Designing a minibinder against an Actinomycetes oxidoreductase

The target is an Actinomycetes oxidoreductase, possibly a single domain of it, with this sequence: MAAVGPHAPATTIDATAGAVLRHAARRFATGVTVVAVHDGVDSHALTANSFVTLSLRPPLIGIAVRPDGRMRAAVDHCATFGVSVLSSVQQDYARHFAGWDRSGHPVGLVLSAVGPGRAVPLVPGCVAHFICELRTVHPVGDHDLIVAEVTSCEVSDQARSPLIFLDGVFHDDVPEP

The 74-residue starting binder has this sequence: MIVEGENVKELVEKGFEAFMKLKPGEQVDVIVLRKDAMEVAYQLHKLLSKENVKIIIKKPDGEKYIVLLRKKPR

Backbone model:
Amino acid sequence: MAAVGPHAPATTIDATAGAVLRHAARRFATGVTVVAVHDGVDSHALTANSFVTLSLRPPLIGIAVRPDGRMRAAVDHCATFGVSVLSSVQQDYARHFAGWDRSGHPVGLVLSAVGPGRAVPLVPGCVAHFICELRTVHPVGDHDLIVAEVTSCEVSDQARSPLIFLDGVFHDDVPEP
Amino acid sequence: MIVEGENVKELVEKGFEAFMKLKPGEQVDVIVLRKDAMEVAYQLHKLLSKENVKIIIKKPDGEKYIVLLRKKPR
Repeated sequence: MAAVGPHAPATTIDATAGAVLRHAARRFATGVTVVAVHDGVDSHALTANSFVTLSLRPPLIGIAVRPDGRMRAAVDHCATFGVSVLSSVQQDYARHFAGWDRSGHPVGLVLSAVGPGRAVPLVPGCVAHFICELRTVHPVGDHDLIVAEVTSCEVSDQARSPLIFLDGVFHDDVPEP
Repeated sequence: MIVEGENVKELVEKGFEAFMKLKPGEQVDVIVLRKDAMEVAYQLHKLLSKENVKIIIKKPDGEKYIVLLRKKPR
């Protein structure tokens, strides 16, 4: 569900309800984000397409992620994290942080300071980014729903098209009807 | 080392030149307007893609931010 990338069979339909759900859910086009936290030593990031705006007052967002990843674990220790909305030319970031290329260290993240000794990693050149503070975490089946308050956000001044995920595939242009 | 300039292009050029003179462990502070910080960081990220650099955006009070470029030790 939050997993992104072509490693999942794009057209796999089997007898399990989970696989049928994933196939159907991929018909719902989404943007693509990189969610990242810096623990003072290393950055931990993952690609997610489950980003959702939950509330404007207070400003809350939600992201469903698997409970067993390094980024998810780091959020328990480091409650401030960044969300970067990827542009159409950033498929390499999407693939890298989805785990297709396990190179060890995230390459190409910049740190944005958010207080004394605190910083969050962001994808440079993204369409928009959010700086988030963890509020609550809700176990929901095989994922955790992270609910966080947005403490700042910015939209890029540069005209950038978003990266789109549809049918298990990244699209670098917004499809015309 | 501190870099100042009038626009994104000048700041990126000066930041790049200053970074290339650094020894490992040294840093350049590029003084930018808040609205320009991500773009300056992005362009420097592209220019320095083969270099051993850490890029940090610092947000002191006021309208000026700092794009910090550190030349990492190995």

All structures and outcomes here are computed, not measured, with each effect judged by comparing predicted interfaces.

With the starting binder as the baseline, does predicted binding get worse or better with p.Ile55Val and p.Ile57Val? Worse, most likely. Both changes trim a methyl group from side chains in the binder's third strand. Neither version docks reliably, so no contact explains the decline, and the baseline stays.

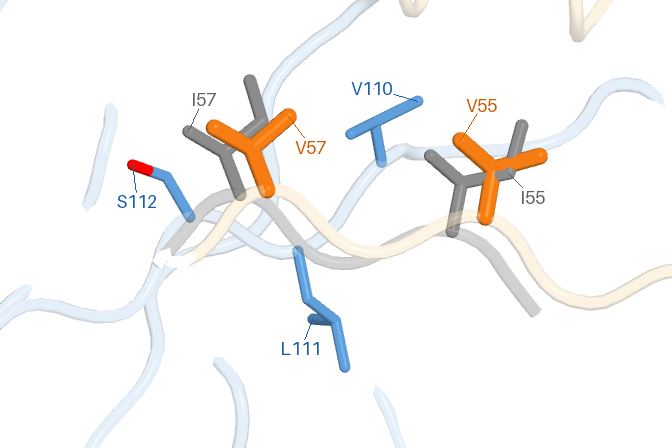
The p.Ile55Val and p.Ile57Val changes with target Val110, Leu111 and Ser112, with old side chains gray, new ones orange and target residues blue. In every panel, a dashed line is a polar contact in that particular model; the description keeps to bonds found in a majority of the models.

Is predicted binding lower or higher after p.Tyr42Lys and p.Ile56Leu? Lower. The binder's second helix trades an aromatic ring for a positive charge, and its third strand gets a differently branched side chain. Its placement remains too uncertain to suggest a cause, and both changes are dropped.

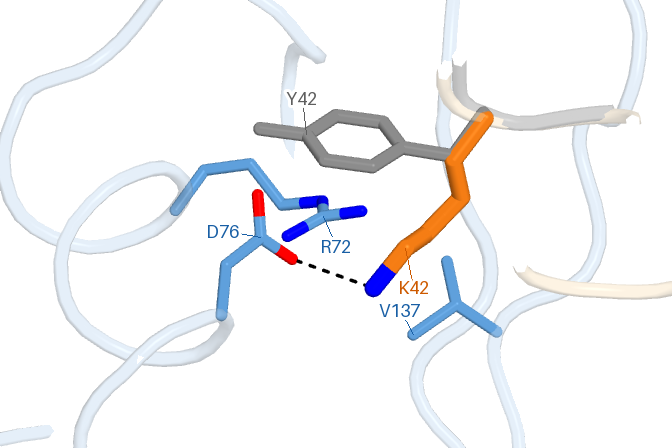
The p.Tyr42Lys change, with the old binder laid onto the new pose, and target Arg72, Asp76 and Val137.

Is the design with p.Ile55Leu and p.Lys58His predicted to bind more strongly? No, it appears to bind more weakly. These third-strand changes again leave the binder without a dependable position on the target, so there are no contacts to compare. The baseline holds.

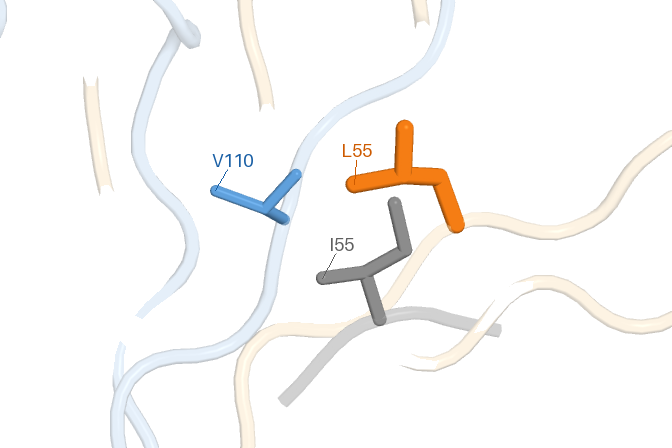
The p.Ile55Leu change with target Val110.

Compared with the baseline, do p.His45Asn and p.Lys54Glu improve predicted binding? Yes, greatly. The binder now settles into a defined pose, with Asn45 in its second helix against target Pro124 and Glu54 in its third strand against target Leu111. That strand also forms backbone hydrogen bonds with the target's strand. A smaller polar residue at 45 may fit better, or the charge reversal at 54 may help, but the two cannot be separated. This design becomes the baseline.

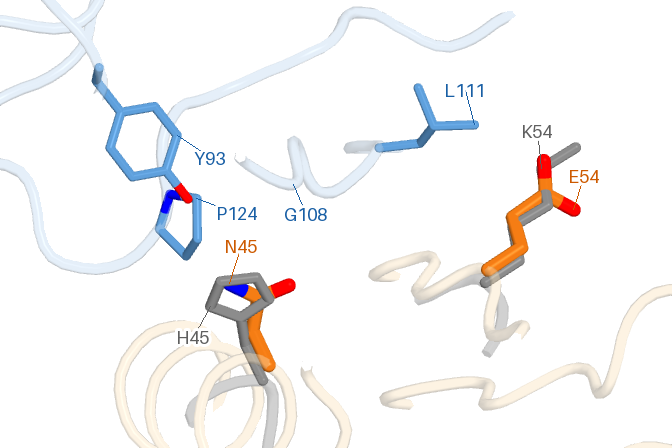
The p.His45Asn and p.Lys54Glu changes with target Tyr93, Gly108, Leu111 and Pro124.

Do p.Ile55Met and p.Ile56Thr leave predicted binding unchanged? No, it goes down. Like the isoleucines they replace, binder Met55 touches target Val110 and hydrogen-bonds through its backbone to target Leu111, while binder Thr56 rests on Leu111. Binder Tyr42 and Ile57 even gain contacts with target Arg160 and Val110, respectively. Flexible methionine or smaller, polar threonine may suit this hydrophobic strand less well, though the contacts do not show it. Neither is kept.

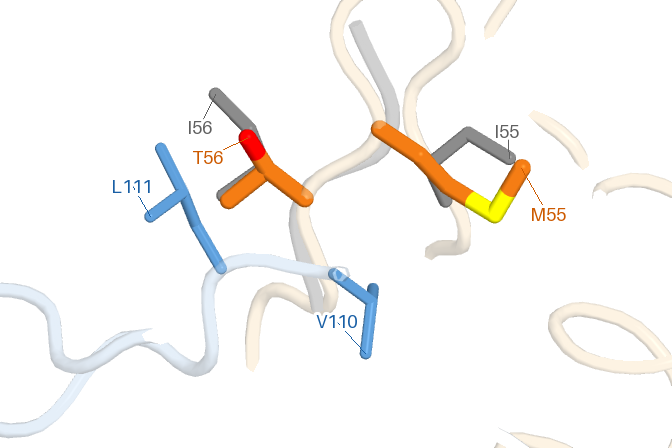
The p.Ile55Met and p.Ile56Thr changes with target Val110 and Leu111.

Would p.Glu54Asp and p.Lys59Met be worth keeping? No, predicted binding declines sharply. In the baseline, binder Glu54 leans on target Leu111 and binder Lys59 hydrogen-bonds to target Ser112; now the whole pose becomes uncertain. Aspartate keeps the charge but may be too short to pack, and methionine lacks lysine's hydrogen-bonding amine. Either could contribute, and the baseline stands.

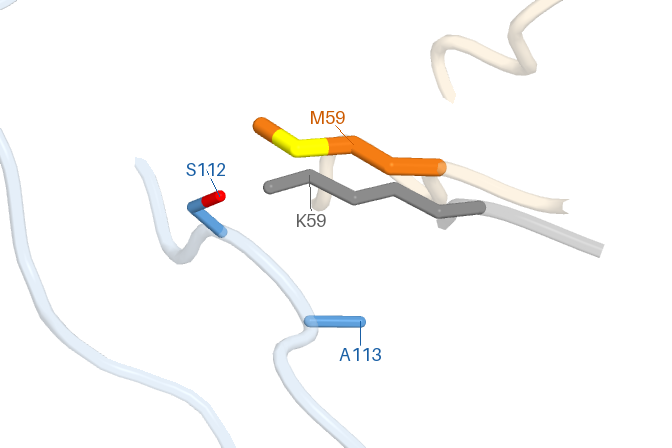
The p.Lys59Met change with target Ser112 and Ala113.

Does predicted binding get worse or better with p.Met38Glu and p.Tyr42Lys? Worse, most likely. In the binder's second helix, Met38 covers target Leu122 and Pro124, whereas Glu38 only grazes target Gly125. Binder Tyr42 lies across Pro124 and Gly125; Lys42 keeps Pro124 but brings a positive charge near target Arg160, whose salt bridge with binder Glu39 disappears. Lost hydrophobic cover and repulsion plausibly outweigh new contacts from binder Ala41 and Asn45 around target Gly108 and Val110. The pair is discarded.

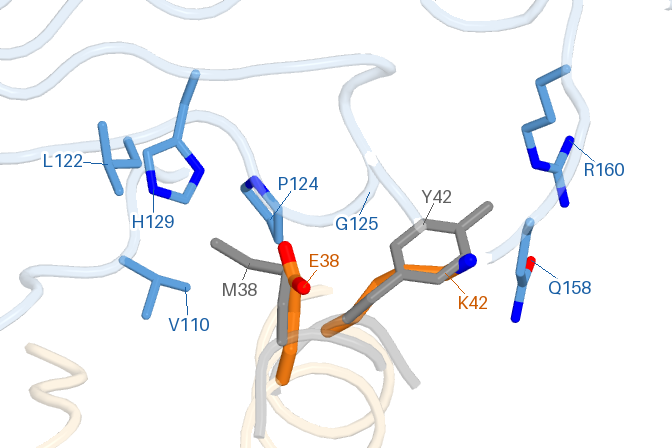
The p.Met38Glu and p.Tyr42Lys changes with target residues including Leu122, Pro124, Gly125 and Arg160.

Is predicted binding lower or higher after p.Arg34Lys and p.Pro60Glu? Higher. Yet Lys34, in the binder's second helix, gives up the salt bridge that arginine makes with target Glu154, and binder Lys59 loses its hydrogen bond to target Ser112. Binder position 60 has no lasting target contact either way. Removing a proline might ease the third strand's geometry, but the contacts do not explain the gain. This is the new baseline.

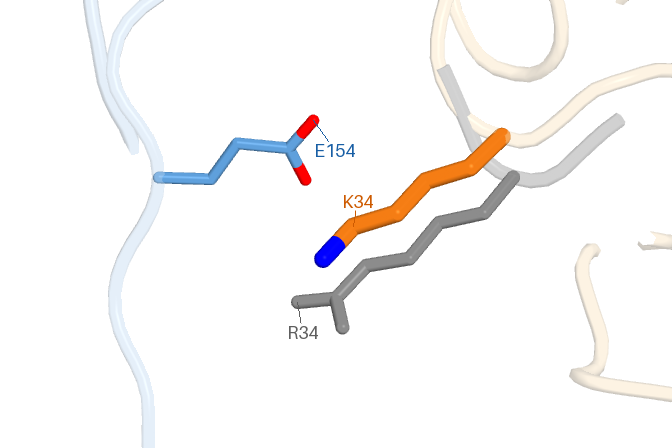
The p.Arg34Lys change with target Glu154.

Is the design with p.Glu54Phe and p.Ile55Phe predicted to bind more strongly? No, it appears to bind much more weakly. Binder Glu54 and Ile55 sit against target Leu111 and Val110, respectively, and with phenylalanines the binder no longer docks reliably. The rings may be too bulky where the strands meet, so the baseline stays.

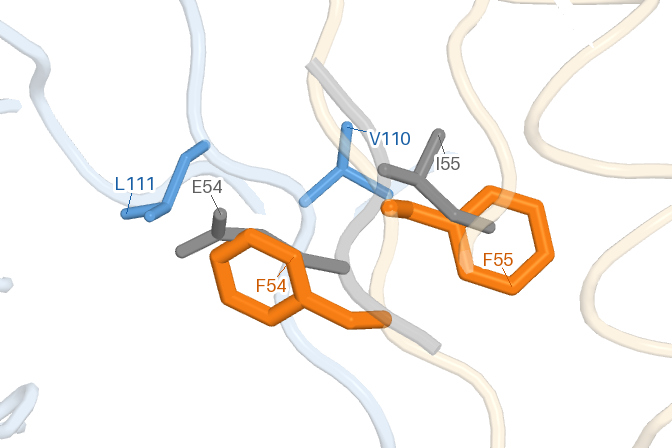
The p.Glu54Phe and p.Ile55Phe changes with target Val110 and Leu111.

Compared with the baseline, do p.Ile56Met and p.Ile57Met improve predicted binding? Yes, they do. The contacts are the same as before: binder residue 56 rests on target Leu111, and the backbone of binder residue 57 hydrogen-bonds to target Leu111 and Ala113. Longer, unbranched hydrophobic side chains may fit more snugly here, although neither can be credited alone. Both join the baseline.

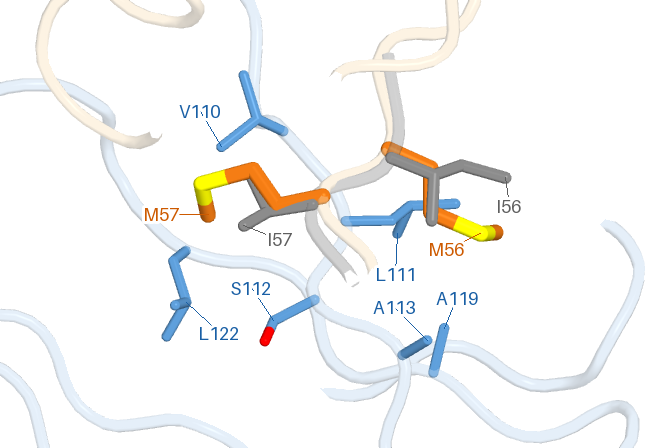
The p.Ile56Met and p.Ile57Met changes with target residues including Val110, Leu111, Ala113 and Leu122.

Do p.Ile31Lys and p.Lys58Phe leave predicted binding unchanged? No, it drops steeply. Binder position 31, in the second strand, makes no stable target contact in either form, and binder Phe58 merely brushes target Ala113, as lysine does. The contacts offer no explanation, though a charge at 31 could unsettle the binder's fold, or a ring at 58 could be poorly tolerated. Neither is kept.

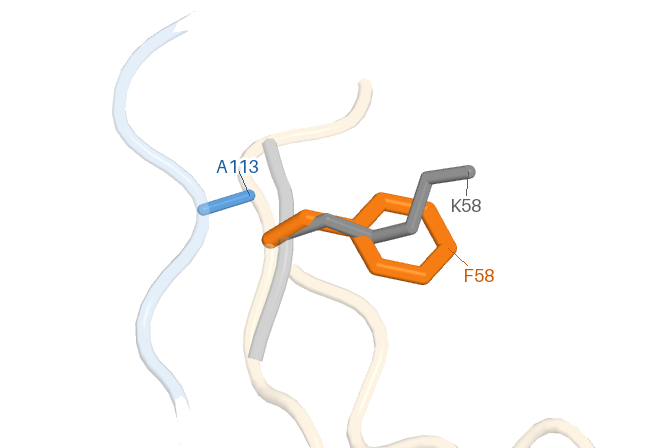
The p.Lys58Phe change with target Ala113.

Would p.Glu6Lys and p.Asp61Glu be worth keeping? Not especially; predicted binding barely changes. Binder positions 6, in a loop, and 61, in the third strand, stay off the target before and after. Binder Lys58 settles more firmly on target Ala113, to no evident benefit, and the baseline remains.

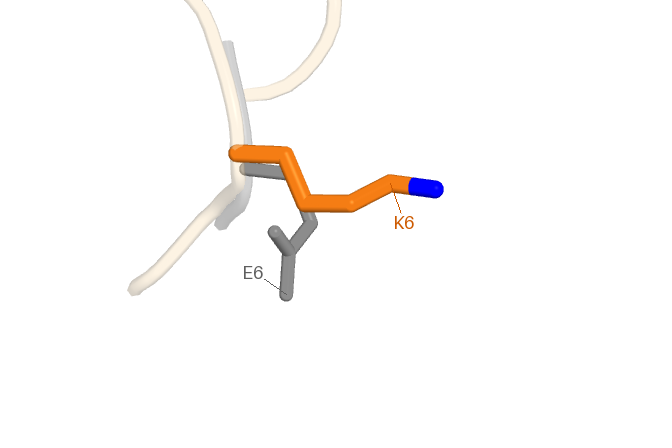
The p.Glu6Lys change, with no target residue close enough to draw.

Does predicted binding get worse or better with p.Glu6Lys and p.Ile66Val? Most likely neither. The binder's loop residue 6 and fourth-strand residue 66 both lack lasting target contacts, which probably explains the tolerance. Binder Lys58 again nestles against target Ala113, and the baseline is retained.

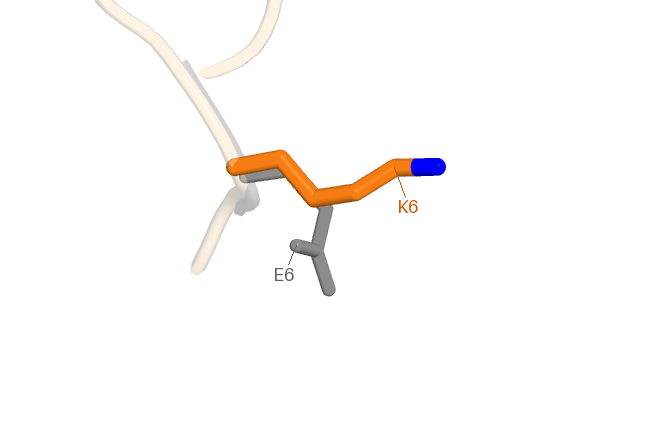
The p.Glu6Lys change, with no target residue near enough to show.

Is predicted binding lower or higher after p.Gln27Lys and p.Asp61Glu? Neither; it is essentially the same. The added charge in the binder's second strand and the longer acid in its third find no steady partner on the target. Binder Lys58 makes the same closer contact with target Ala113, and the baseline holds.

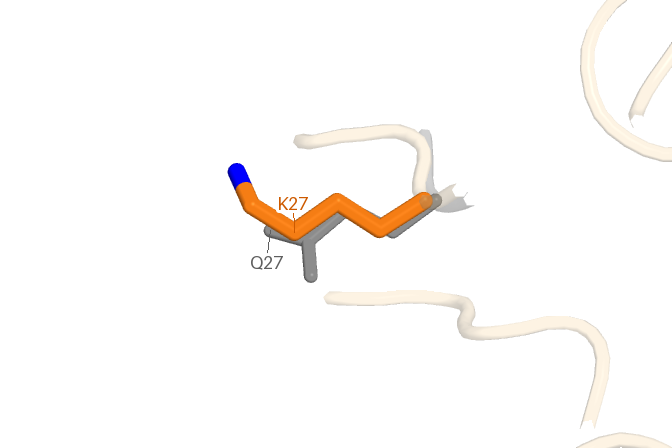
The p.Gln27Lys change, with no target residue within drawing range.

Is the design with p.Tyr42Ala and p.Ile55Leu predicted to bind more strongly? No, it appears far weaker. Binder Ala42 still touches target Pro124 but loses tyrosine's contact with target Gly125. Binder Leu55 keeps target Val110 but loses the backbone hydrogen bond to target Leu111. Binder Ala41 and Met57 gain contacts with Val110, apparently too little to offset reduced helix packing and looser strand pairing. Both changes are dropped.

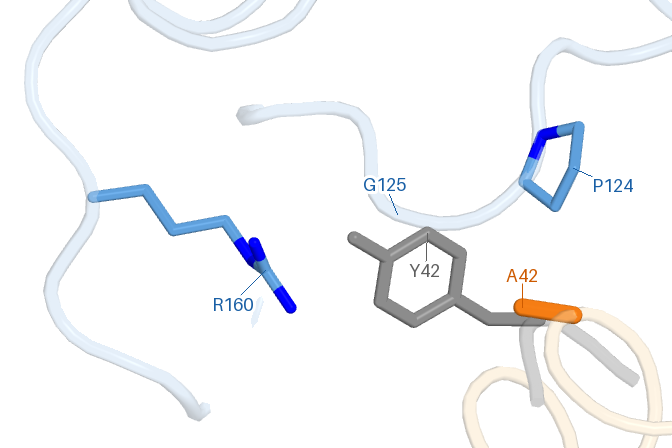
The p.Tyr42Ala change with target Pro124, Gly125 and Arg160.

Compared with the baseline, do p.Glu17Lys and p.Leu33Arg improve predicted binding? No, it is on a par. These positive charges, in the binder's first helix and second strand, engage the target no more than the old residues do. Binder Lys58 once more packs against target Ala113, and the baseline stays.

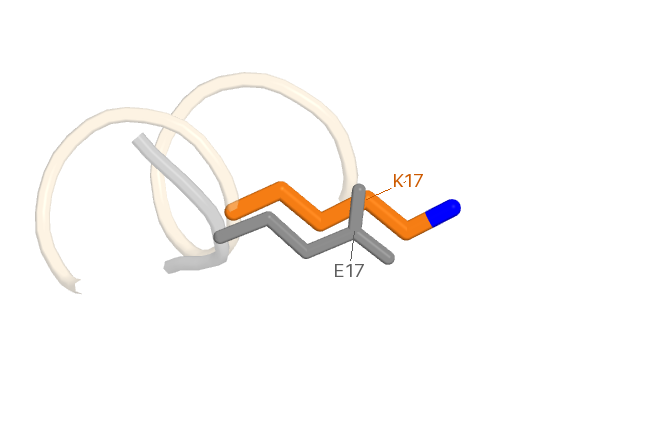
The p.Glu17Lys change, with no target residue close enough to appear.

Do p.Ile55Leu and p.Lys58Tyr leave predicted binding unchanged? No, it falls a long way. In the baseline, binder Ile55 packs against target Val110 and pairs with the backbone of target Leu111, while binder Lys58 skims target Ala113; now no reliable pose remains. Leucine favors strands less than isoleucine does, and a ring at 58 again accompanies a large decline, so either may be responsible. Neither is adopted.

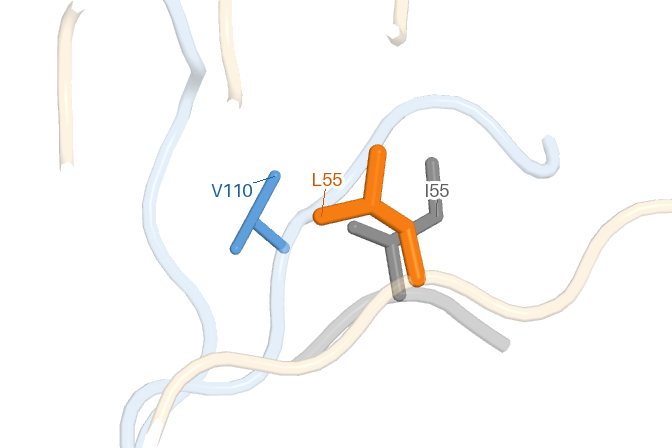
The p.Ile55Leu change with target Val110.

The best design carries p.Arg34Lys, p.His45Asn, p.Lys54Glu, p.Ile56Met, p.Ile57Met and p.Pro60Glu, and is predicted to bind far better than the start, with a confidently modelled interface. Its sequence is: MIVEGENVKELVEKGFEAFMKLKPGEQVDVIVLKKDAMEVAYQLNKLLSKENVEIMMKKEDGEKYIVLLRKKPR

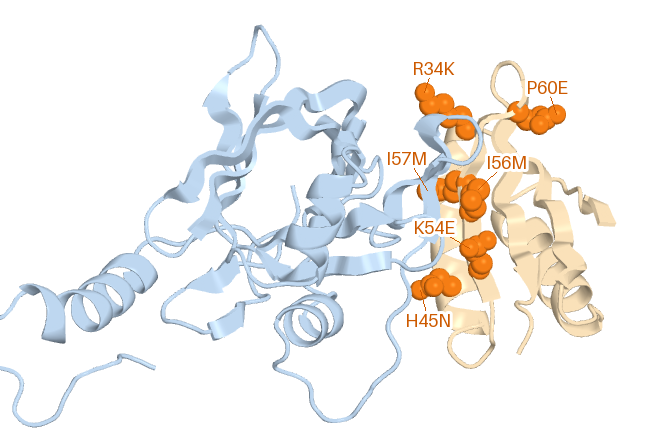
The final complex, with the target pale blue, the binder pale orange and side chains that differ from the start as orange spheres.

The predictions favor a binder that meets this target with a strand and a helix. Along the strand, binder residues 55 and 57 supply backbone hydrogen bonds to the target's Leu111 to Ala113 stretch. The favored side chains are glutamate at 54 against target Leu111, branched isoleucine at 55 against target Val110, and flexible, hydrophobic methionines at 56 and 57. On the helix, the predictions favor hydrophobic Met38 over target Leu122 and Pro124, aromatic Tyr42 over target Pro124 and Gly125, and acidic Glu39 paired with target Arg160. The binder's small, polar Asn45 hydrogen-bonds to target Tyr93 and fits against target Gly108 and Pro124.

Because the changes come in pairs, individual preferences remain inferences. The predictions argue against replacing binder Ile55 or Tyr42, putting a charge at binder position 38 or 31, shortening Glu54, or placing aromatic rings at 54 or 58. The salt bridge to target Glu154 and the hydrogen bond to target Ser112 appear dispensable, and changing charges away from the interface brings no predicted gain.